Designing a nanobody against a Flavobacteriales anti-sigma factor antagonist

The target, an anti-sigma factor antagonist from Flavobacteriales: MSIEYTKQIENDIAVIKLVGKIIENQDGDGLLDEVDECTANGTNNFILNLKRLDYINSSGLNTFISILTKSRNAGGDTILCGINEKVSKLFLITKLNTLFTIVDNEQDAQNIFSKKLNI

The starting nanobody, numbered sequentially like the target: QVQLVESGGGSVQAGGSLRLSCAASGTTFSIKVYGWFRQAPGKEREGVAALLVEIGYTYYADSVKGRFTVSLDNAKNTVYLQMNSLKPEDTALYYCAAVVGGIYVGGKGGFYDYWGQGTQVTVSA

Predicted starting complex, target first:
Amino acid sequence: MSIEYTKQIENDIAVIKLVGKIIENQDGDGLLDEVDECTANGTNNFILNLKRLDYINSSGLNTFISILTKSRNAGGDTILCGINEKVSKLFLITKLNTLFTIVDNEQDAQNIFSKKLNI
Amino acid sequence: QVQLVESGGGSVQAGGSLRLSCAASGTTFSIKVYGWFRQAPGKEREGVAALLVEIGYTYYADSVKGRFTVSLDNAKNTVYLQMNSLKPEDTALYYCAAVVGGIYVGGKGGFYDYWGQGTQVTVSA
């Protein structure tokens, strides 16, 4: 079962809103293909909105690491927002919080990307 | 290791101003984010402001936006919170915090690595 998501390009940033659960490794394959298509088309910065993400396991964490790697290899970055307490604790236990920029909402993420471009 | 020491708290009437200071010491070059948090009696701790050191991005909670300003004197390793137009609901224990791993703003501060002891701000009607 693939994870449900929406994607929109705003200010040359791919905004991806995740919905539901990431339980199995292949659940993220469609999303990773979407990210590859974005970077192939020159969109290298990503916002992952996790507000509607109920559950995630190690397969889901690997999906996020893969997105981060793809965006950075293309010269961009990936910012997470809307993380809930359960997911936040999992990030702390796995130390994934040290790899990502995590903000409260999409507007904060957009603002950080805008500030980076003006530097 | 990082140590954070807040100062500048006190009592003020509504409409007044205070400036909080947070002096950082230790391995301060490793600090990626300075944050200000507050906890009012009977409430959960909440993020008030943050500053991302490398790019100078500042974040403010909606409740303080336009009234509070965070700034950094990198030469002194001191972060400030200028609080203007203070309201009784700003009464709280204010904490300085720092992140050395990753970048995190907002929330209740779960990703912040180092914390000060807090300084009290009391705003009377």

All structures and binding changes here are computational predictions, not experimental observations.

Problem: Gly110, in the nanobody's CDR3 loop, only grazes the target's Leu92. What does the replacement G110E do?

Solution: Predicted binding is greatly improved, and this mutant becomes the baseline, the design on which further replacements are made. Glu110 lightly touches the target's helix residues Ser88 and Leu92. A polar side chain may suit the spot beside the serine, but such faint contacts do not explain so large a gain.

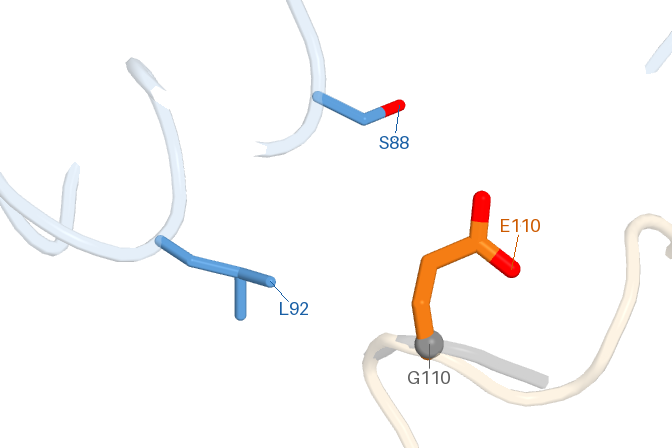
G110E near the target's Ser88 and Leu92, with the old side chain gray, the new one orange and target residues blue. These views use one predicted model apiece and draw its polar contacts as dashes; the description keeps to bonds found in a majority of the models.

Problem: In CDR3, Ile103 forms backbone hydrogen bonds with the target's Phe100 and Ile102 and rests against Thr101. Gly106 brushes the target's Asp104, to which Gly107 bonds through its backbone. How do I103N, G106Y and G107N fare together?

Solution: Predicted binding is reduced, so the baseline stays. Tyr106 leans on Asp104 and Glu110 gains a bond to the target's Ser88, but Asn103 loses the bond to Phe100 and Asn107 makes no lasting contact. The nanobody's Tyr59 also releases Asp104. The loop may fit the target's strand less well, though no single replacement can be blamed.

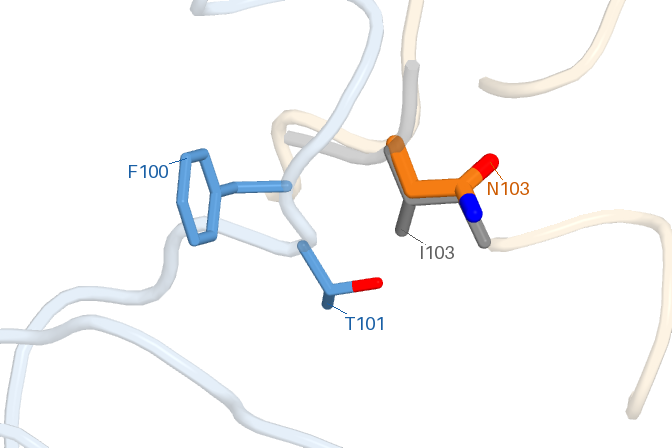
I103N beside the target's Phe100 and Thr101.

Problem: Tyr57, in CDR2, lies against the target's helix residues Asn111 and Ile112. What happens with Y57E?

Solution: This replacement is predicted to weaken binding sharply and is dropped. The mutant cannot be placed reliably on the target. Glutamate probably lacks the broad ring needed to cover Ile112, and it may be repelled by the target's nearby Asp108.

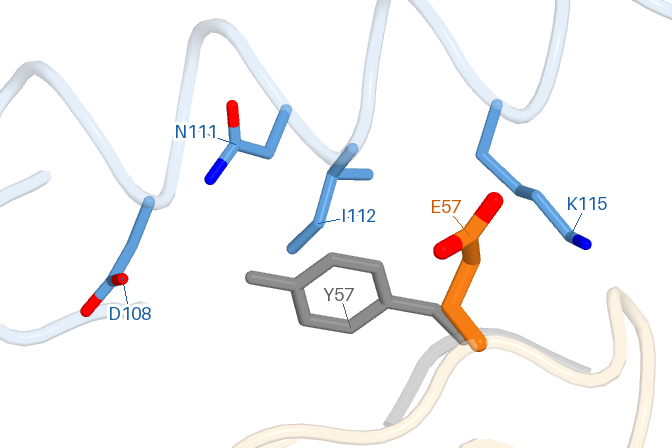
Y57E laid onto the baseline pose, with the target's Asp108, Asn111, Ile112 and Lys115.

Problem: Ile55, in CDR2, sits against the target's Lys115 and Lys116, while Gly101, in CDR3, skims its Asn97 and Thr98. What comes of I55K with G101N?

Solution: Predicted binding is much improved, and both enter the baseline. Lys55 hydrogen-bonds to the backbone of the target's Ile112, while Asn101 remains a light contact. The nanobody's Tyr104 gains a bond to the target's Asp104, although Tyr59 loses its own and Ile103 loses the bond to the target's Phe100. The new bonds may help, but neither replacement is tested alone.

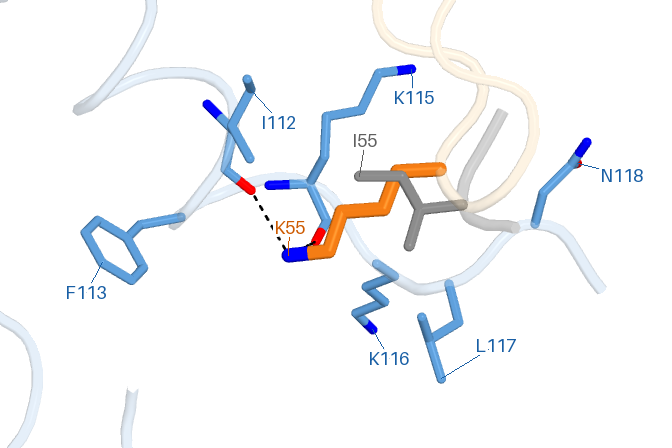
I55K beside the target's Ile112, Lys115, Lys116 and neighboring residues.

Problem: Val53, in CDR2, has no lasting contact with the target. How does V53P fare?

Solution: Predicted binding is essentially unchanged, and valine stays. Pro53 also makes no regular contact, and the loop apparently tolerates its more rigid backbone.

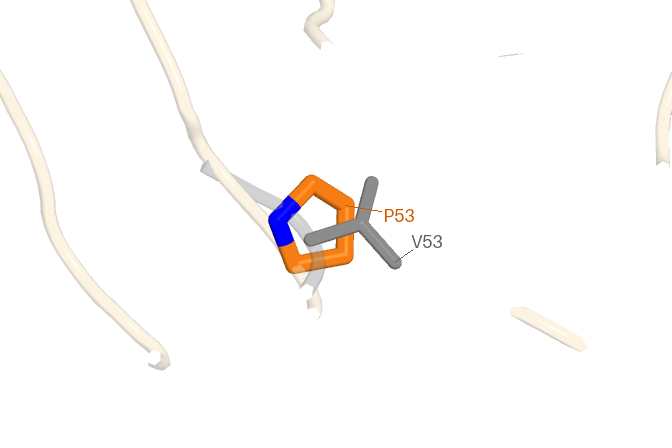
V53P, with no target residue close enough to be drawn.

Problem: Leu52, in CDR2, rests on the target's Ile112. What is the effect of L52M?

Solution: The replacement leaves predicted binding about the same and is not kept. Met52 only grazes Ile112, while the nanobody's Lys55 gains a backbone hydrogen bond to the target's Asn118. Close packing at position 52 seems to matter little.

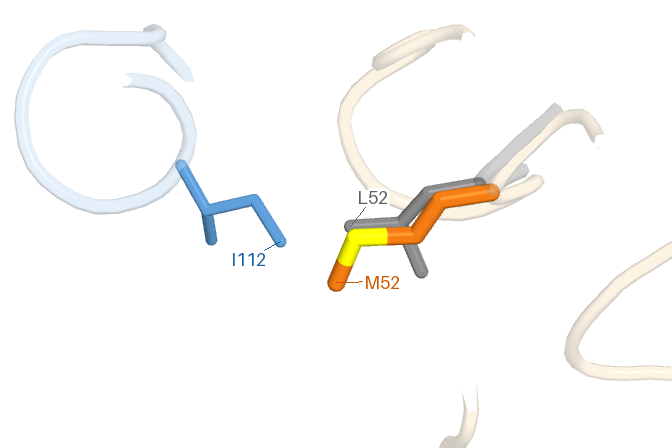
L52M next to the target's Ile112.

Problem: The nanobody's Tyr57 now hydrogen-bonds to the target's Asp108 and Asn111 and also lies against Ile112 and Lys115. Gly106 brushes the target's Asp104. What do Y57F and G106D do together?

Solution: Predicted binding is greatly reduced, and both are discarded. No dependable bound arrangement emerges. Phenylalanine keeps the ring but lacks the hydroxyl for hydrogen bonding, and aspartate brings a negative charge toward Asp104. Either could be responsible.

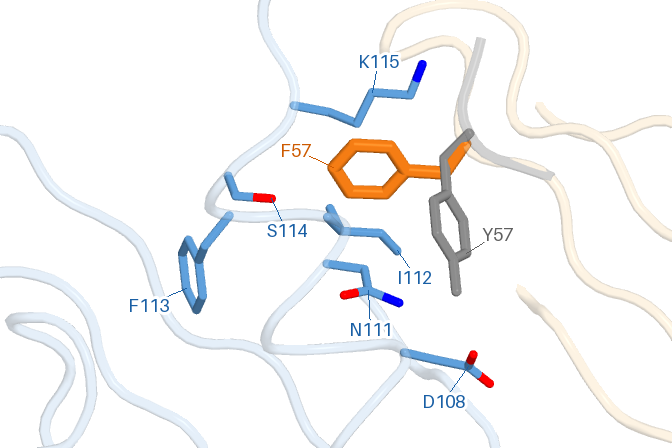
Y57F laid onto the baseline pose, with the target's Asp108, Asn111, Ile112, Lys115 and neighbors.

Problem: Lys55 bonds to the backbone of the target's Ile112. In CDR3, Gly107 bonds through its backbone to the target's Asp104, and Lys108 lightly touches Ile83 and Asp104. What follows from K55I, G107S and K108R?

Solution: The trio is predicted to strengthen binding and becomes the baseline. The restored Ile55 lies against the target's Lys115, Lys116 and Ile119. Ser107 keeps the backbone bond to Asp104 and adds one from its hydroxyl. Arg108 bonds to the target's Ser88 and the backbone of Ile83, a bridge suited to its broad guanidinium group. These polar contacts plausibly help, though the credit cannot be divided.

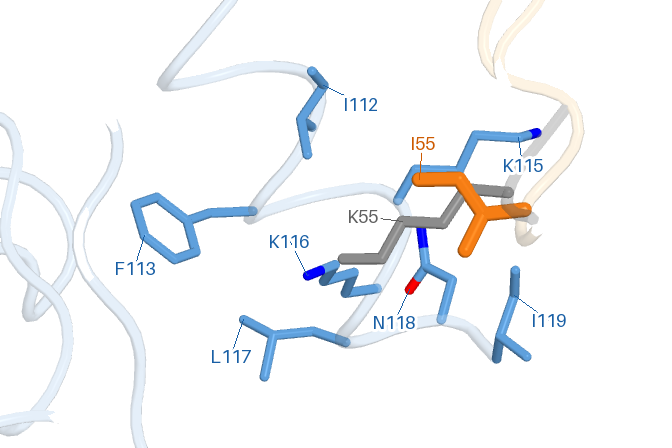
K55I beside the target's Ile112, Lys115, Lys116, Ile119 and neighbors.

Problem: The nanobody's Ile55 contacts the target's Lys115, Lys116 and Ile119. Phe111, in CDR3, nestles among the target's Ser88, Leu92, Asn97 and Ile102. How does I55F with F111A turn out?

Solution: Predicted binding is steeply reduced, and the baseline stands. Phe55 still meets Lys116 and Ile119, but Ala111 retains only a faint touch on Leu92, and the nanobody's Arg108 loses its bond to Ser88. Removing the ring from a partly hydrophobic patch is the likelier cause, although Phe55 may contribute.

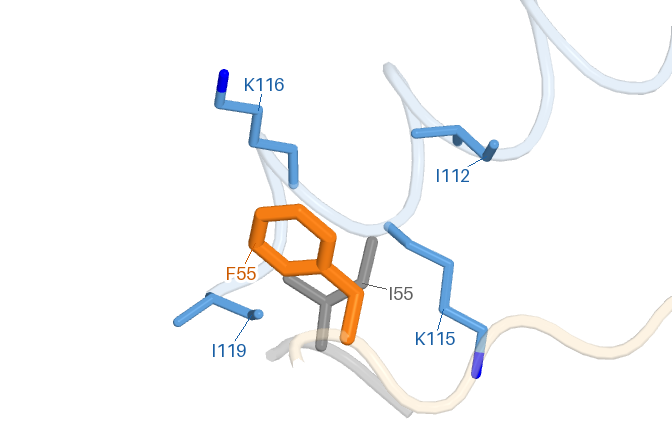
I55F among the target's Ile112, Lys115, Lys116 and Ile119.

Problem: In the current baseline, the nanobody's Leu52 just skims the target's Ile112. What does L52Y do?

Solution: Predicted binding is virtually unchanged, so leucine remains. Tyr52 and Ile55 both settle against Ile112, and Tyr57 bonds to the target's Asn111. As with methionine, altered packing here seems to count for little.

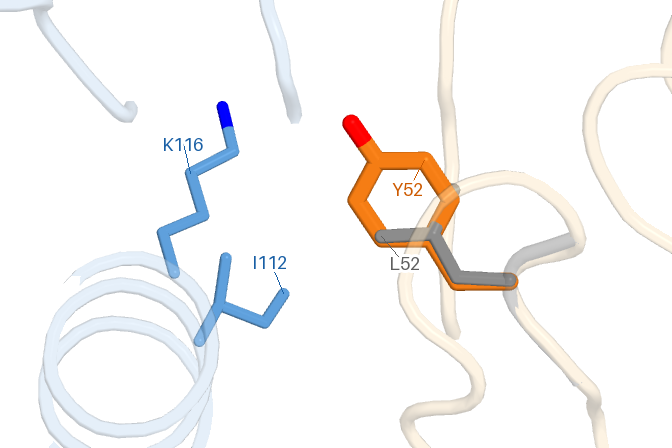
L52Y near the target's Ile112 and Lys116.

Problem: The nanobody's Ile55 rests on the target's Lys115, Lys116 and Ile119, and Gly102, in CDR3, grazes its Asn97 and Thr98. What results from I55W and G102N?

Solution: The pair is predicted to weaken binding greatly and is set aside. Trp55 exchanges Lys115 for the target's Ile112, while Asn102 presses against Asn97 and Thr98 and bonds to the Asn97 backbone. The contacts do not explain the loss. Tryptophan may be too bulky, or the loop may need glycine's flexibility.

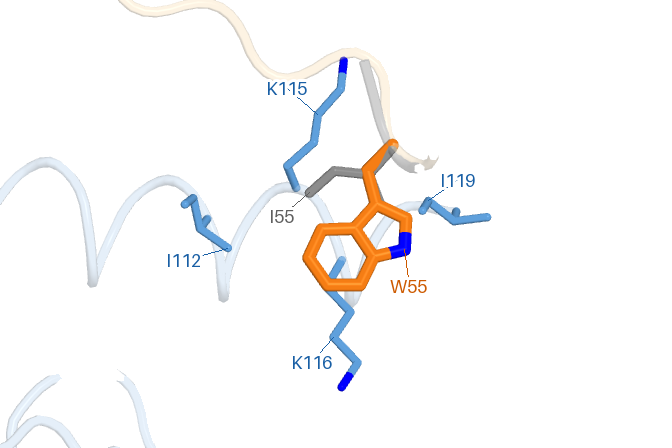
I55W among the target's Ile112, Lys115, Lys116 and Ile119.

Problem: The nanobody's Ile103 lies on the target's Thr101 and pairs with the Ile102 backbone. Ser107 bonds to the target's Asp104 through both backbone and side chain. What happens with I103L and S107Y?

Solution: Predicted binding is heavily reduced, and neither is kept. Leu103 preserves isoleucine's contacts, but Tyr107 holds only the backbone bond, and the nanobody's Tyr104 leaves the target's Val103. Losing serine's hydroxyl bond may matter, as may leucine's lower preference for a strand conformation.

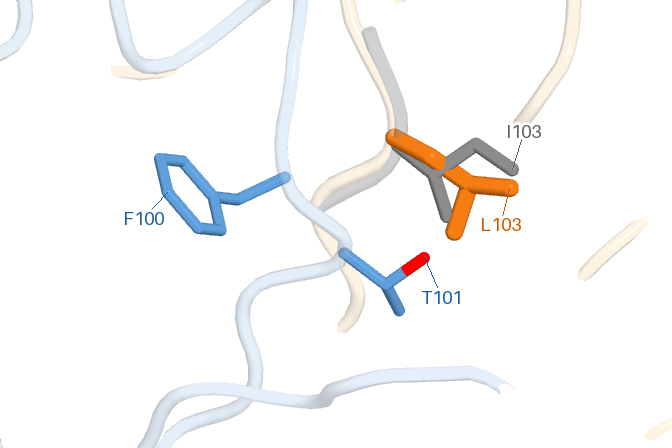
I103L beside the target's Phe100 and Thr101.

Problem: The nanobody's Gly106 brushes the target's Asp104, and Arg108 bonds to the target's Ile83 backbone and Ser88. How do G106Q and R108L fare?

Solution: Together they are predicted to weaken binding considerably, leaving the baseline in place. Gln106 touches the target's Val103 and bonds to Asp104, but the nanobody's Tyr104 loses those same contacts, suggesting competition. Leu108, whose side chain cannot hydrogen-bond, has no lasting contact. Both changes could be costly.

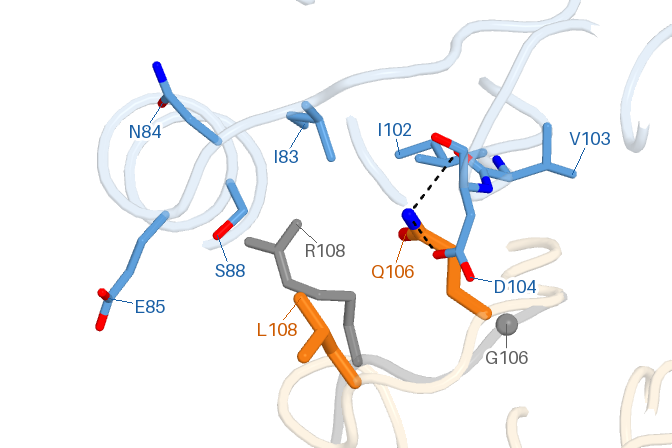
R108L and G106Q with the target's Ile83, Ser88, Val103, Asp104 and neighbors.

Problem: The nanobody's Ile55 contacts the target's Lys115, Lys116 and Ile119. In CDR3, Val99 has no regular contact, and Glu110 now bonds to the target's Ser88 and rests on Leu92. What do I55T, V99S and E110Y do?

Solution: Predicted binding is reduced, and the mutant is not carried forward. Thr55 only grazes the lysines, and Ser99 stays out of contact. Tyr110 covers the target's Glu85, Ser88 and Leu92 without the hydrogen bond. Thinner packing at 55 or the lost bond at 110 could account for the decline.

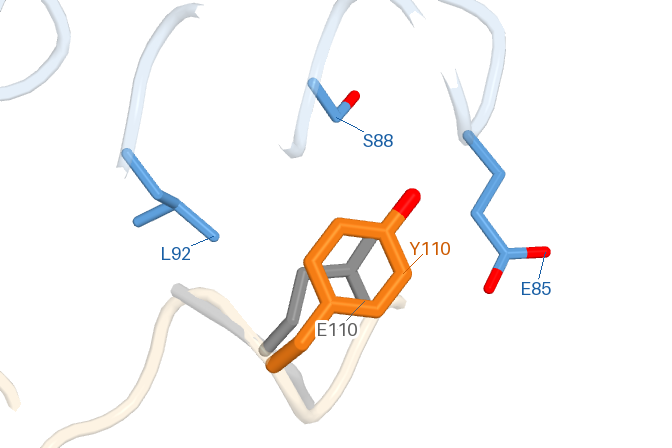
E110Y beside the target's Glu85, Ser88 and Leu92.

Problem: The nanobody's Tyr57 bonds to the target's Asp108 and lies against Asn111, Ile112 and Lys115, while Gly106 skims the target's Asp104. What comes of Y57V with G106D?

Solution: Predicted binding is drastically reduced, and both are dropped. The mutant's position on the target is uncertain. Valine has neither ring nor hydroxyl, but Asp106 again accompanies the loss of tyrosine and may share responsibility.

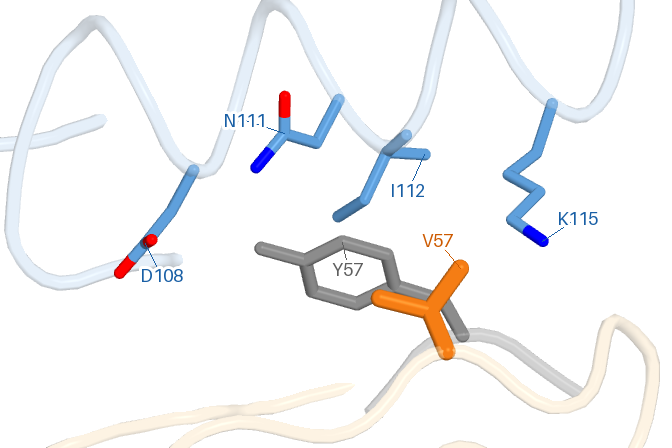
Y57V laid onto the baseline pose, with the target's Asp108, Asn111, Ile112 and Lys115.

Problem: The nanobody's Asn101 lightly touches the target's Asn97 and Thr98. What does N101H do?

Solution: Predicted binding is about unchanged, and asparagine stays. His101 makes the same faint contacts, and Ile103 regains its backbone bond to the target's Phe100. This peripheral position seems to accept either polar side chain.

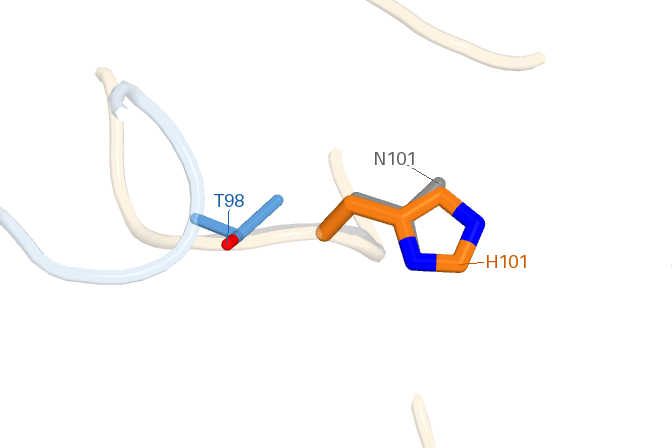
N101H near the target's Thr98.

The best design overall carries G101N, G107S, K108R and G110E, with position 55 back to isoleucine. Its predicted binding is greatly improved over the start, and its interface is modelled with confidence.

Its sequence: QVQLVESGGGSVQAGGSLRLSCAASGTTFSIKVYGWFRQAPGKEREGVAALLVEIGYTYYADSVKGRFTVSLDNAKNTVYLQMNSLKPEDTALYYCAAVVNGIYVGSRGEFYDYWGQGTQVTVSA

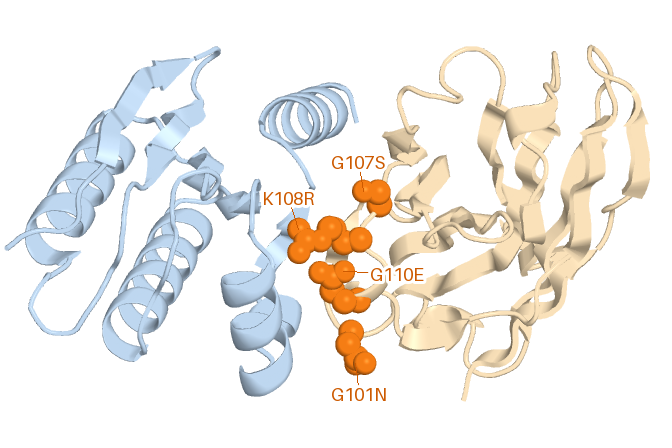
The whole final complex, with the target pale blue, the nanobody pale orange and side chains that differ from the start as orange spheres.

The predictions favor a CDR3 that runs along the target's strand, with the nanobody's Ile103 and Val105 pairing with the backbone of the target's Ile102. Around the target's Asp104 they favor hydrogen-bond donors, namely the nanobody's Tyr104 and small Ser107. Near the target's Ser88 they favor long polar side chains, Arg108 and Glu110, beside an aromatic Phe111 that covers the target's Leu92 and Ile102. Of the retained replacements, only G110E is shown to improve predicted binding by itself.

In CDR2, the predictions favor Tyr57, with its ring on the target's helix and its hydroxyl toward Asp108. Both isoleucine and lysine at nanobody position 55 appear in improved designs, and positions 52, 53 and 101 tolerate the alternatives tried. Glutamate at 57 is the clearest thing to avoid. On evidence from combined replacements only, the predictions also disfavor other substitutes for Tyr57, aromatics or threonine at 55, replacing Gly102, Ile103 or Gly106, larger residues at 107, leucine at 108, tyrosine at 110 and alanine at 111.